# A minibinder for an Aeromicrobium acetyltransferase

The target is a GNAT family N-acetyltransferase from Aeromicrobium.

Target sequence: MKVIRAQLAEVSEAAPLFAAYREFYGEPYDLEASASFLARRLARDESIVLIVRDGDRAVGFSQIYPAFSSTRLAPIWILNDLYVLEDARGAGAVDALLHTAATLAVDAGAVSIELATAHANLRAQAVYDRSGYQADEVFRHYEKQLP

Starting binder: SEEEKRELEDELIILFVHIKLFIDEIEKLQKAIEELEGDEDAKEEIEKMRKEIPENKKELIKTIKKIANNPAMIALL

The two are predicted to dock like this:
């Protein structure tokens, strides 16, 4: 499997995967809105999008938001989205995406990659554990819905 | 203003991304129909895909017209 870093020309390749990912989490499947979101973030240098291909077929993607750690005075990467088509799972696509994200993050000077996954998602937790991620036992996440 | 120009540039980028999206979708449908042609078990799938091609062409033309009908966008090209 091969991983590429998407530019605007590859948004049309990532958009079906992002739309499917959103649908998996209960949002309507919306190809145009998904493509628009990806394109807008990339055009403003607000994201990194990775696509994993099996031959000519895009089978997964990841979307990363560069950010900062104030206490470390350094860049960090937030791996916000990771999704692989069901029929392509178990063939190393997730591992390839995670490896490429880490390599690019080091090259960009980021001191860590952060992500969150559901407490109930034991499969994803096992993947991240074996990829060198450690569960955060210190900070609690809070959220306020806005109008 | 500079902010207004930047927003117009972003919108133009998004419209070009949409154009490519519809072109790629049409190409995928054409290839899938070709690969499934003659398969009796895929007959309904092929017919559904055949109906989707003109819908994608319609959206493609609509998107192209948004650029063509906007003089400020044309000036950026």
């Amino acid at each position: 499997m091969k991983v590429i870093r998407a530019q605007l020309a590859e948004v049309s390749e990532a958009a079906p995967l992002f739309a499917a990912y959103r649908e998996f989490y209960g949002e309507p499947y919306d190809l145009e809105a998904s493509a628009s979101f990806l394109a807008r973030r990339l055009a403003r240098d607000e994201s990194i999008v990775l696509i994993v291909r099996d031959g000519d077929r895009a089978v997964g993607f990841s979307q990363i938001y560069p950010a900062f750690s104030s206490t470390r005075l350094a860049p960090i990467w937030i791996l916000n989205d990771l999704y692989v088509l069901e029929d392509a799972r178990g063939a190393g696509a997730v591992d390839a995406l995670l490896h490429t994200a880490a390599t690019l993050a080091v090259d960009a000077g980021a001191v860590s990659i952060e992500l969150a996954t559901a407490h109930a998602n034991l499969r994803a937790q096992a993947v991240y554990d074996r990829s060198g991620y450690q569960a955060d036992e210190v900070f609690r996440h809070y959220e306020k819905q806005l109008p | 203003s500079e902010e207004e120009k930047r927003e117009l540039e972003d919108e133009l980028i998004i419209l070009f991304v949409h154009i490519k999206l519809f072109i790629d979708e049409i190409e995928k449908l054409q290839k899938a129909i070709e690969e499934l042609e003659g398969d009796e078990d895929a007959k309904e799938e092929i017919e559904k895909m055949r109906k989707e091609i003109p819908e994608n062409k319609k959206e493609l033309i609509k998107t192209i017209k948004k650029i063509a009908n906007n003089p400020a966008m044309i000036a950026l090209l």

All structures and binding effects described here are computed rather than measured, and they may be mistaken.

## The surface around target E32, S36 and R40

The first design, I14V/K28D, underperforms the starting binder in silico. Originally, I14 in the binder's first helix rests against target S36 and R40, and binder K28 grazes target P16. With the swaps, the binder sits differently: V14 meets target V11 and S12, and D28 has no lasting partner. Either swap could cause the move. The starting binder remains the template, the best design so far and the basis for the next.

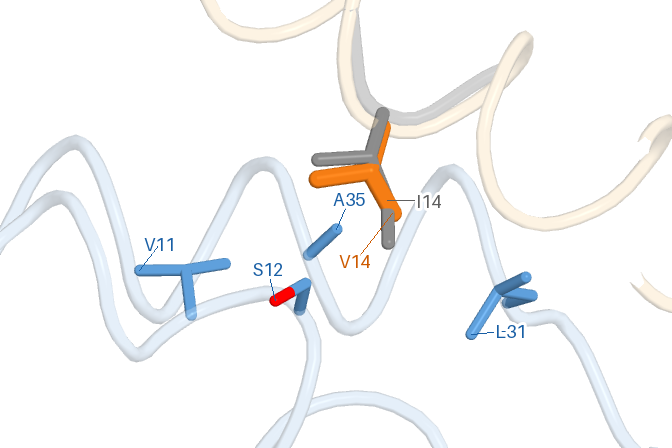
I14V near target V11, S12, L31 and A35, with the old binder laid onto the new pose, the old side chain in gray, the new one in orange and target residues in blue. These views use one predicted model apiece and draw its polar contacts as dashes; a bond that most other predictions lack is treated as absent in the text.

With I14V/E25M, predicted affinity increases. This time V14 stays against target S36 and R40, so a branched side chain one carbon smaller can serve there. Binder M25, like the glutamate before it, only brushes target L31, although a nonpolar neighbor may suit that leucine better. The contacts do not show which swap matters, and both enter the template.

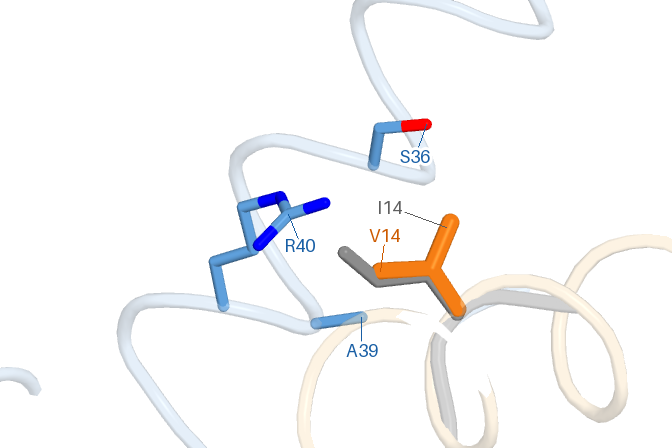
I14V beside target S36, A39 and R40.

F22L/M25L is predicted to destabilize the complex. Binder F22 loses its contact with target E32, and position 25 loses its light touch on target L31. Leucine is still hydrophobic, but it probably lacks the reach of a ring or a methionine at these positions.

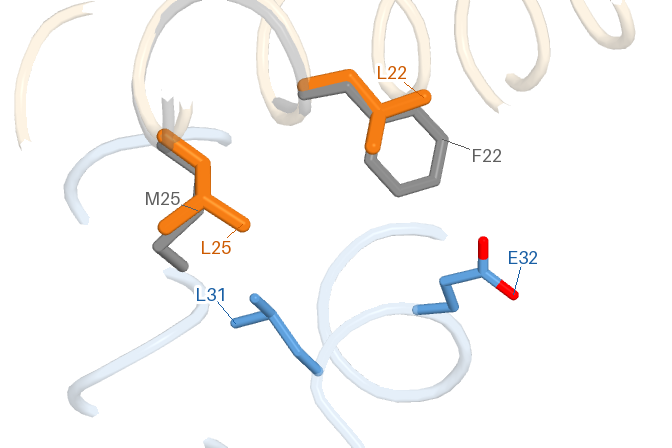
F22L and M25L with target L31 and E32.

Computed binding is about unchanged by V14I/F22W. The restored isoleucine meets target S36 and R40, and the tryptophan takes over the contact with target E32. Binder E11 gains a salt bridge to target R40, while binder H18 leans on target E32 and gains a hydrogen bond to it. These additions bring no clear net benefit, and the template is kept.

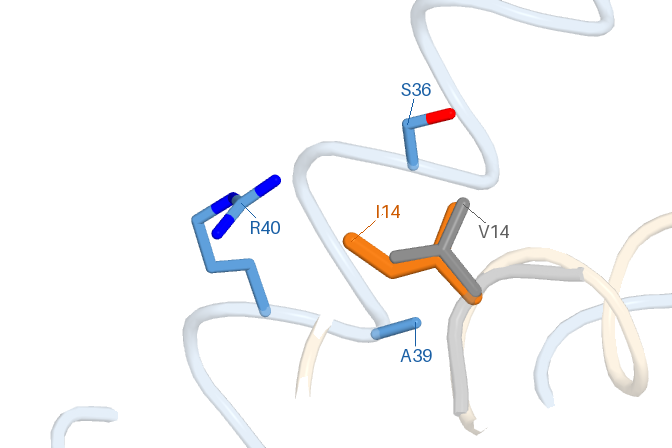
V14I beside target S36, A39 and R40.

E11D/F22W outperforms the template in silico. Where E11 only skims target R40, the shorter D11 forms a salt bridge, perhaps because it presents its charge with less flexibility. W22 lies against target E32, and binder H18 now does too. The aspartate is a plausible contributor, but it is not tested alone. Both swaps are carried forward.

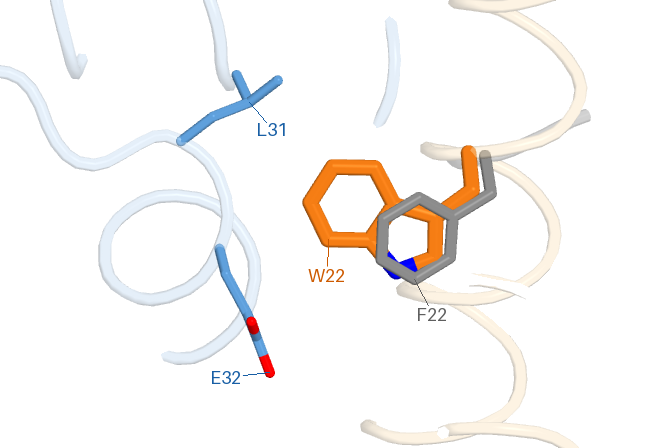
F22W with target L31 and E32.

## The flanks at target S12 and R44

Computed binding goes down with E7L/K20L. Binder position 7 remains at the fringe of target R44. L20 keeps the lysine's contact with target A9 but cannot reproduce its hydrogen bond to target S12, a possible source of the loss.

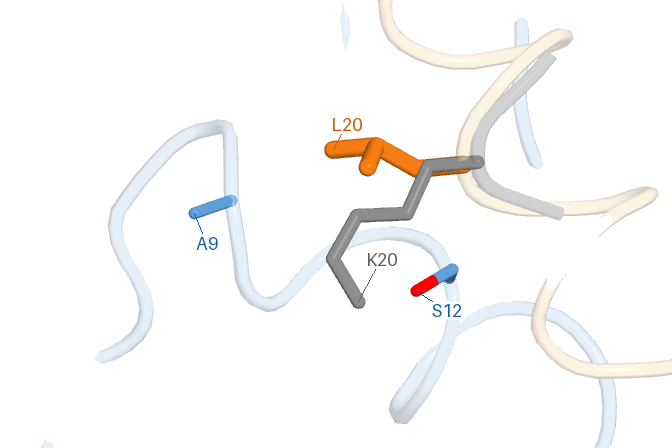
K20L next to target A9 and S12.

D10V/V17L is predicted to destabilize the complex severely. In the template, D10 forms a salt bridge with target R44, and V17 fits against target V11 and A39. The new binder cannot be placed reliably, so its contacts are unknown. Losing the charge and crowding a snug hydrophobic site are both reasonable explanations.

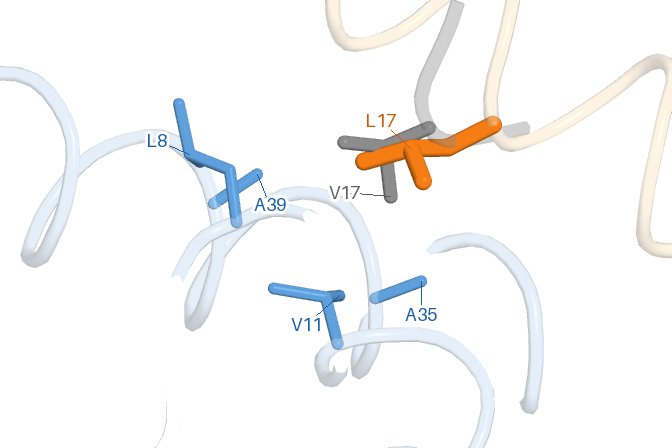
V17L among target L8, V11, A35 and A39.

For E3D/D10R, predicted affinity decreases sharply. Binder position 3 has no lasting contact before or after. R10 still lies along target R44, but two positive charges now face each other where there was a salt bridge. The charge reversal is the likely cause.

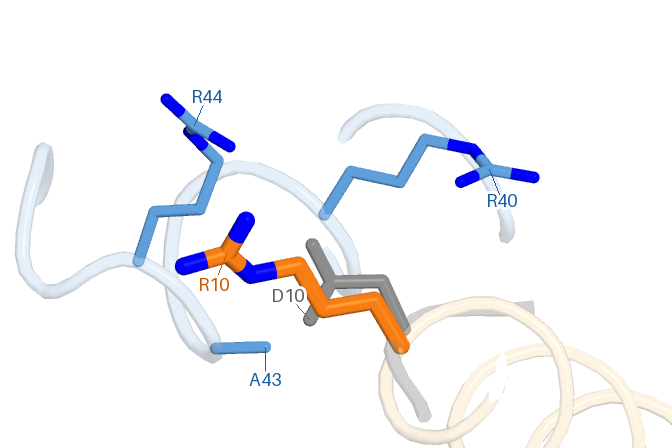
D10R with target R40, A43 and R44.

## The central contact and its neighboring arginines

The D11F/V14A design underperforms by a wide margin in silico, and no dependable binding geometry emerges. Phenylalanine cannot replace the salt bridge from binder D11 to target R40, and alanine offers less surface than valine to target S36 and R40. The swaps may therefore undermine the hold on the same arginine, though their effects cannot be separated.

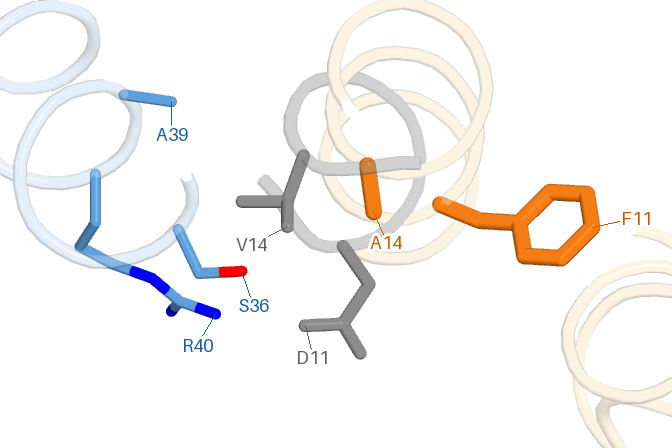
V14A and D11F near target S36, A39 and R40.

With V14L/K20M, computed binding goes down steeply. L14 still touches target S36 and R40, but binder D11 loses its salt bridge to that arginine. Leucine branches farther from the backbone than valine or isoleucine, and this shape may disturb the neighboring charge pair. Meanwhile, M20 retains the contact with target A9 and gives up the hydrogen bond to target S12.

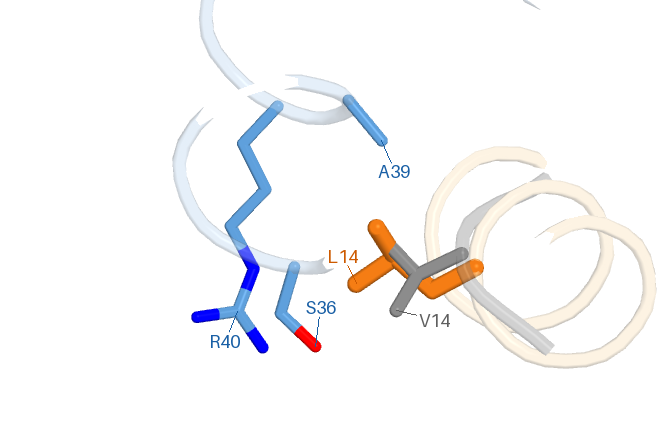
V14L beside target S36, A39 and R40.

Predicted affinity decreases with R6E/D10G. An acid at binder position 6 could in principle pair with target R44, yet E6 loses even the arginine's faint contact. G10 has no side chain for the salt bridge to target R44 and merely grazes target R40. Farther along the helix, binder D24 settles against target S12 while binder K20 loses its hydrogen bond there. The new acid apparently does not make up for the one removed.

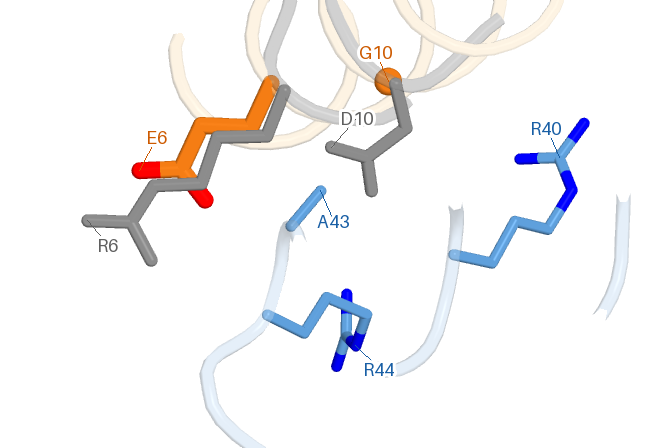
D10G and R6E with target R40, A43 and R44.

D10Q/W22K is predicted to destabilize the complex greatly. Neutral Q10 makes only glancing contact with target R40, A43 and R44. K22 does form a salt bridge with target E32, and binder E59 is no longer close to that like charge. However, binder K20 loses its hydrogen bond to target S12, and binder M25 leaves target L31. A new charge pair does not appear to repay the loss of the old one and of the aromatic surface.

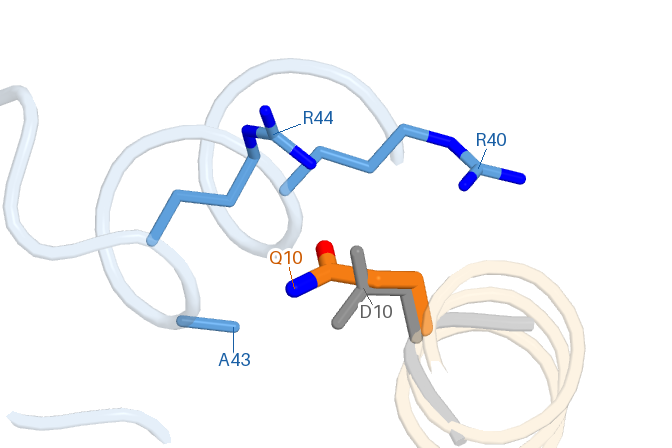
D10Q facing target R40, A43 and R44.

## The rim around target L31 and L8

E7W/L21V underperforms in silico. Despite its size, W7 finds no regular partner, whereas E7 lightly touched target R44. V21 still reaches target S12 and L31, and binder K20 gains contact with target S12. The smaller valine may fill its site less well, but the contacts give no clear explanation.

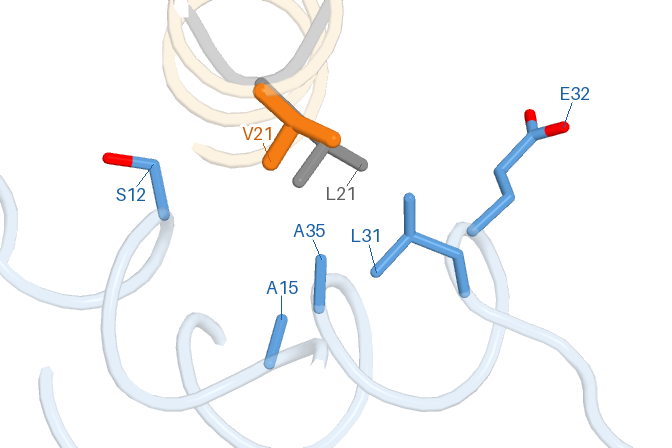
L21V among target S12, A15, L31, E32 and A35.

Computed binding goes down for R6Q/M25W. Q6 lies more fully against target R44 than the arginine did. W25, however, fails to keep the methionine's contact with target L31, and the hydrogen bond from binder K20 to target S12 disappears. Since leucine also loses contact at position 25, methionine's slender, flexible chain may be what suits this edge.

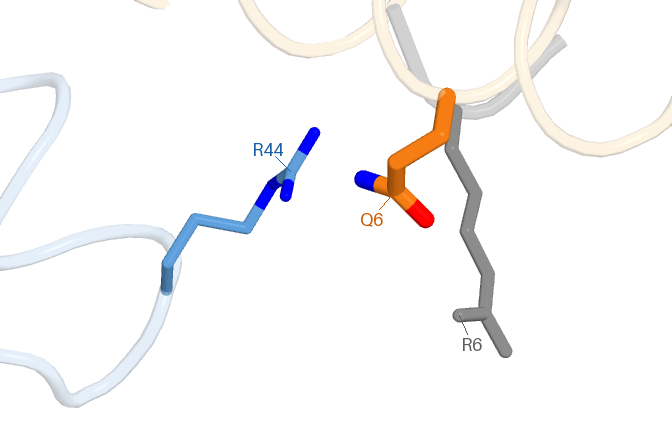
R6Q next to target R44.

E59D/K66T, in the binder's second helix, leaves predicted affinity essentially level. The shorter D59 withdraws a negative charge from the vicinity of target E32, while T66 gives up the lysine's slight contact with that residue. The effects may cancel, or both may be small. Neither swap is adopted.

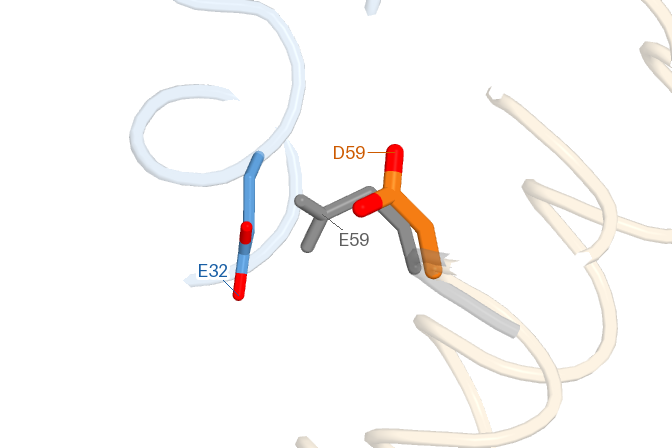
E59D with target E32.

I13F/K20R brings a large decrease in predicted affinity. Binder I13 spans target L8 and A43, but F13 touches only the leucine, suggesting that a flat ring fits less well than a branched chain. R20 rests on target S12 without the lysine's hydrogen bond or its contact with target A9. Each swap preserves a broad chemical class yet loses a specific interaction.

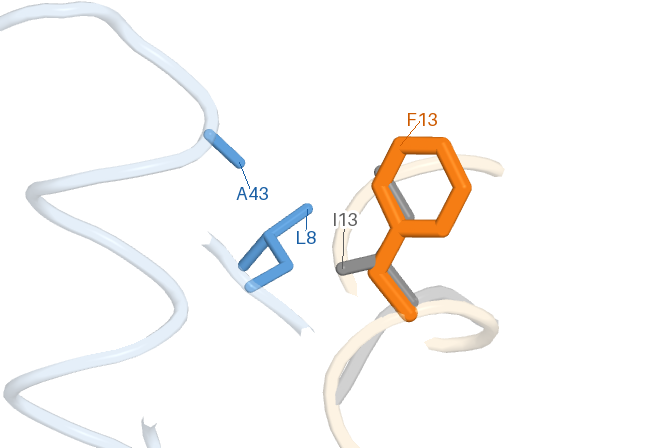
I13F with target L8 and A43.

## Target S36 and the binder's supporting positions

V14Y/H18K heavily underperforms the template in silico, and the binder's placement becomes uncertain. In the template, H18 hydrogen-bonds to target S36 and to the backbone of target E32, an arrangement that lysine is unlikely to copy. Tyrosine is also much larger than the valine that fits against target S36 and R40. Either change could disrupt the middle of the interface.

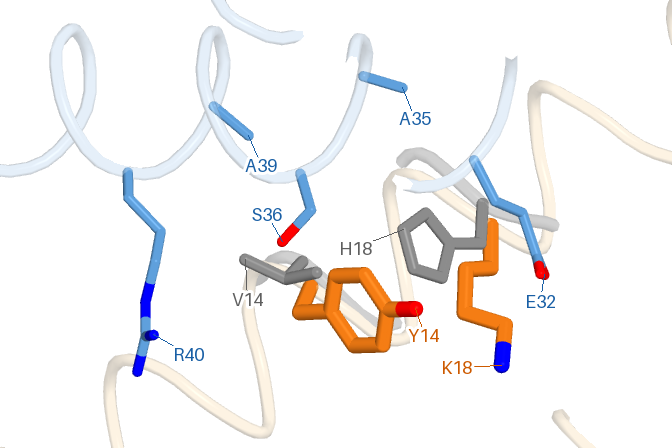
V14Y and H18K near target E32, A35, S36, A39 and R40.

V14L/N56L is predicted to destabilize the complex markedly. Binder position 56, in the second helix, has no persistent target contact in either form. L14 reaches target A39 as well as S36 and R40, but its neighbors suffer. Binder D11 loses its salt bridge to target R40, binder I13 leaves target A43, and binder K20 loses its hydrogen bond to target S12. The same salt bridge breaks in both designs containing L14, which points to the leucine without isolating it.

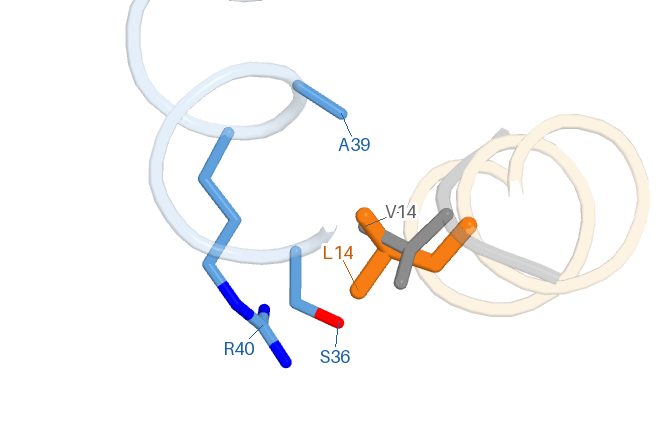
V14L against target S36, A39 and R40.

With I23T/K62R, computed binding goes up, and both swaps join the template. Neither position 23 in the binder's first helix nor position 62 in its second holds a consistent target contact, before or after. An indirect effect on how the helices sit is possible, but the contacts do not explain the gain.

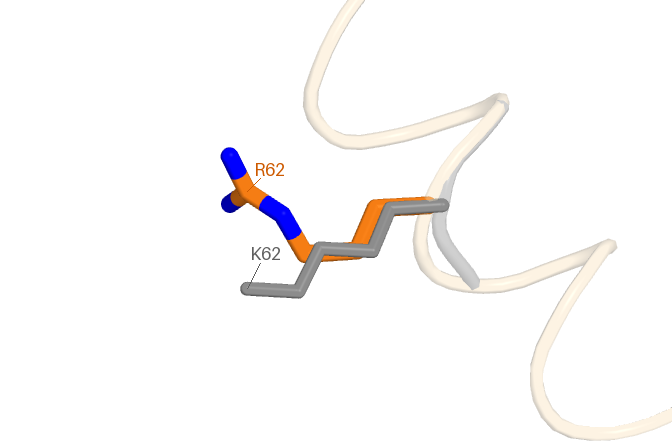
K62R, with no target residue close enough to be drawn.

## The assembled interface

The best design carries E11D/I14V/F22W/I23T/E25M/K62R. It far outperforms the starting binder in silico, and its interface is predicted with confidence.

Final binder: SEEEKRELEDDLIVLFVHIKLWTDMIEKLQKAIEELEGDEDAKEEIEKMRKEIPENKKELIRTIKKIANNPAMIALL

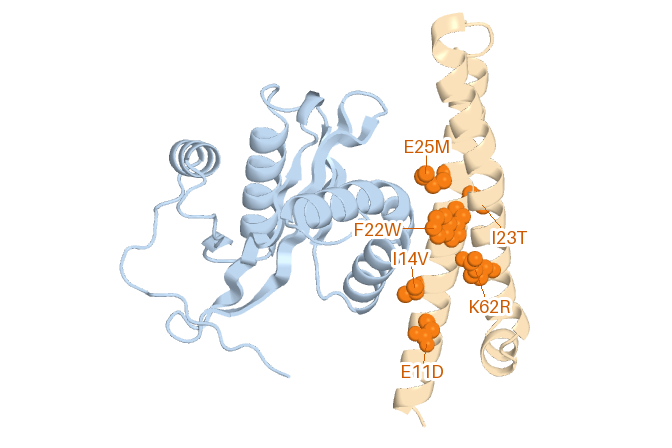
The whole final complex, with the target in pale blue, the binder in pale orange and the side chains that differ from the start as orange spheres.

The predictions favor a binder helix that combines acidic anchors with closely fitted nonpolar side chains. Binder D10 pairs with target R44, and binder D11 with target R40. Beside them, compact branched residues are preferred: I13 against target L8 and A43, V14 against target S36 and R40, and V17 against target V11 and A39.

Farther along, binder H18 hydrogen-bonds to target S36, binder L21 covers target S12 and L31, and an aromatic ring at binder position 22 lies against target E32. Binder D24 hydrogen-bonds to target S12. Lysine is favored at binder position 20, beside target A9, and methionine at 25, although the final model retains neither the lysine's hydrogen bond nor a firm methionine contact. Binder K66 ends up in a salt bridge with target E32, but its importance is unproven.

The predictions argue against removing or reversing the anchoring charges, placing alanine, leucine or tyrosine at binder position 14, enlarging positions 13 and 17, replacing H18, or shortening positions 21 and 22. Because the swaps come in pairs, each of these preferences is an inference. Together they suggest that this target favors side chains that fit without disturbing their neighbors' contacts over those that simply add hydrophobic surface.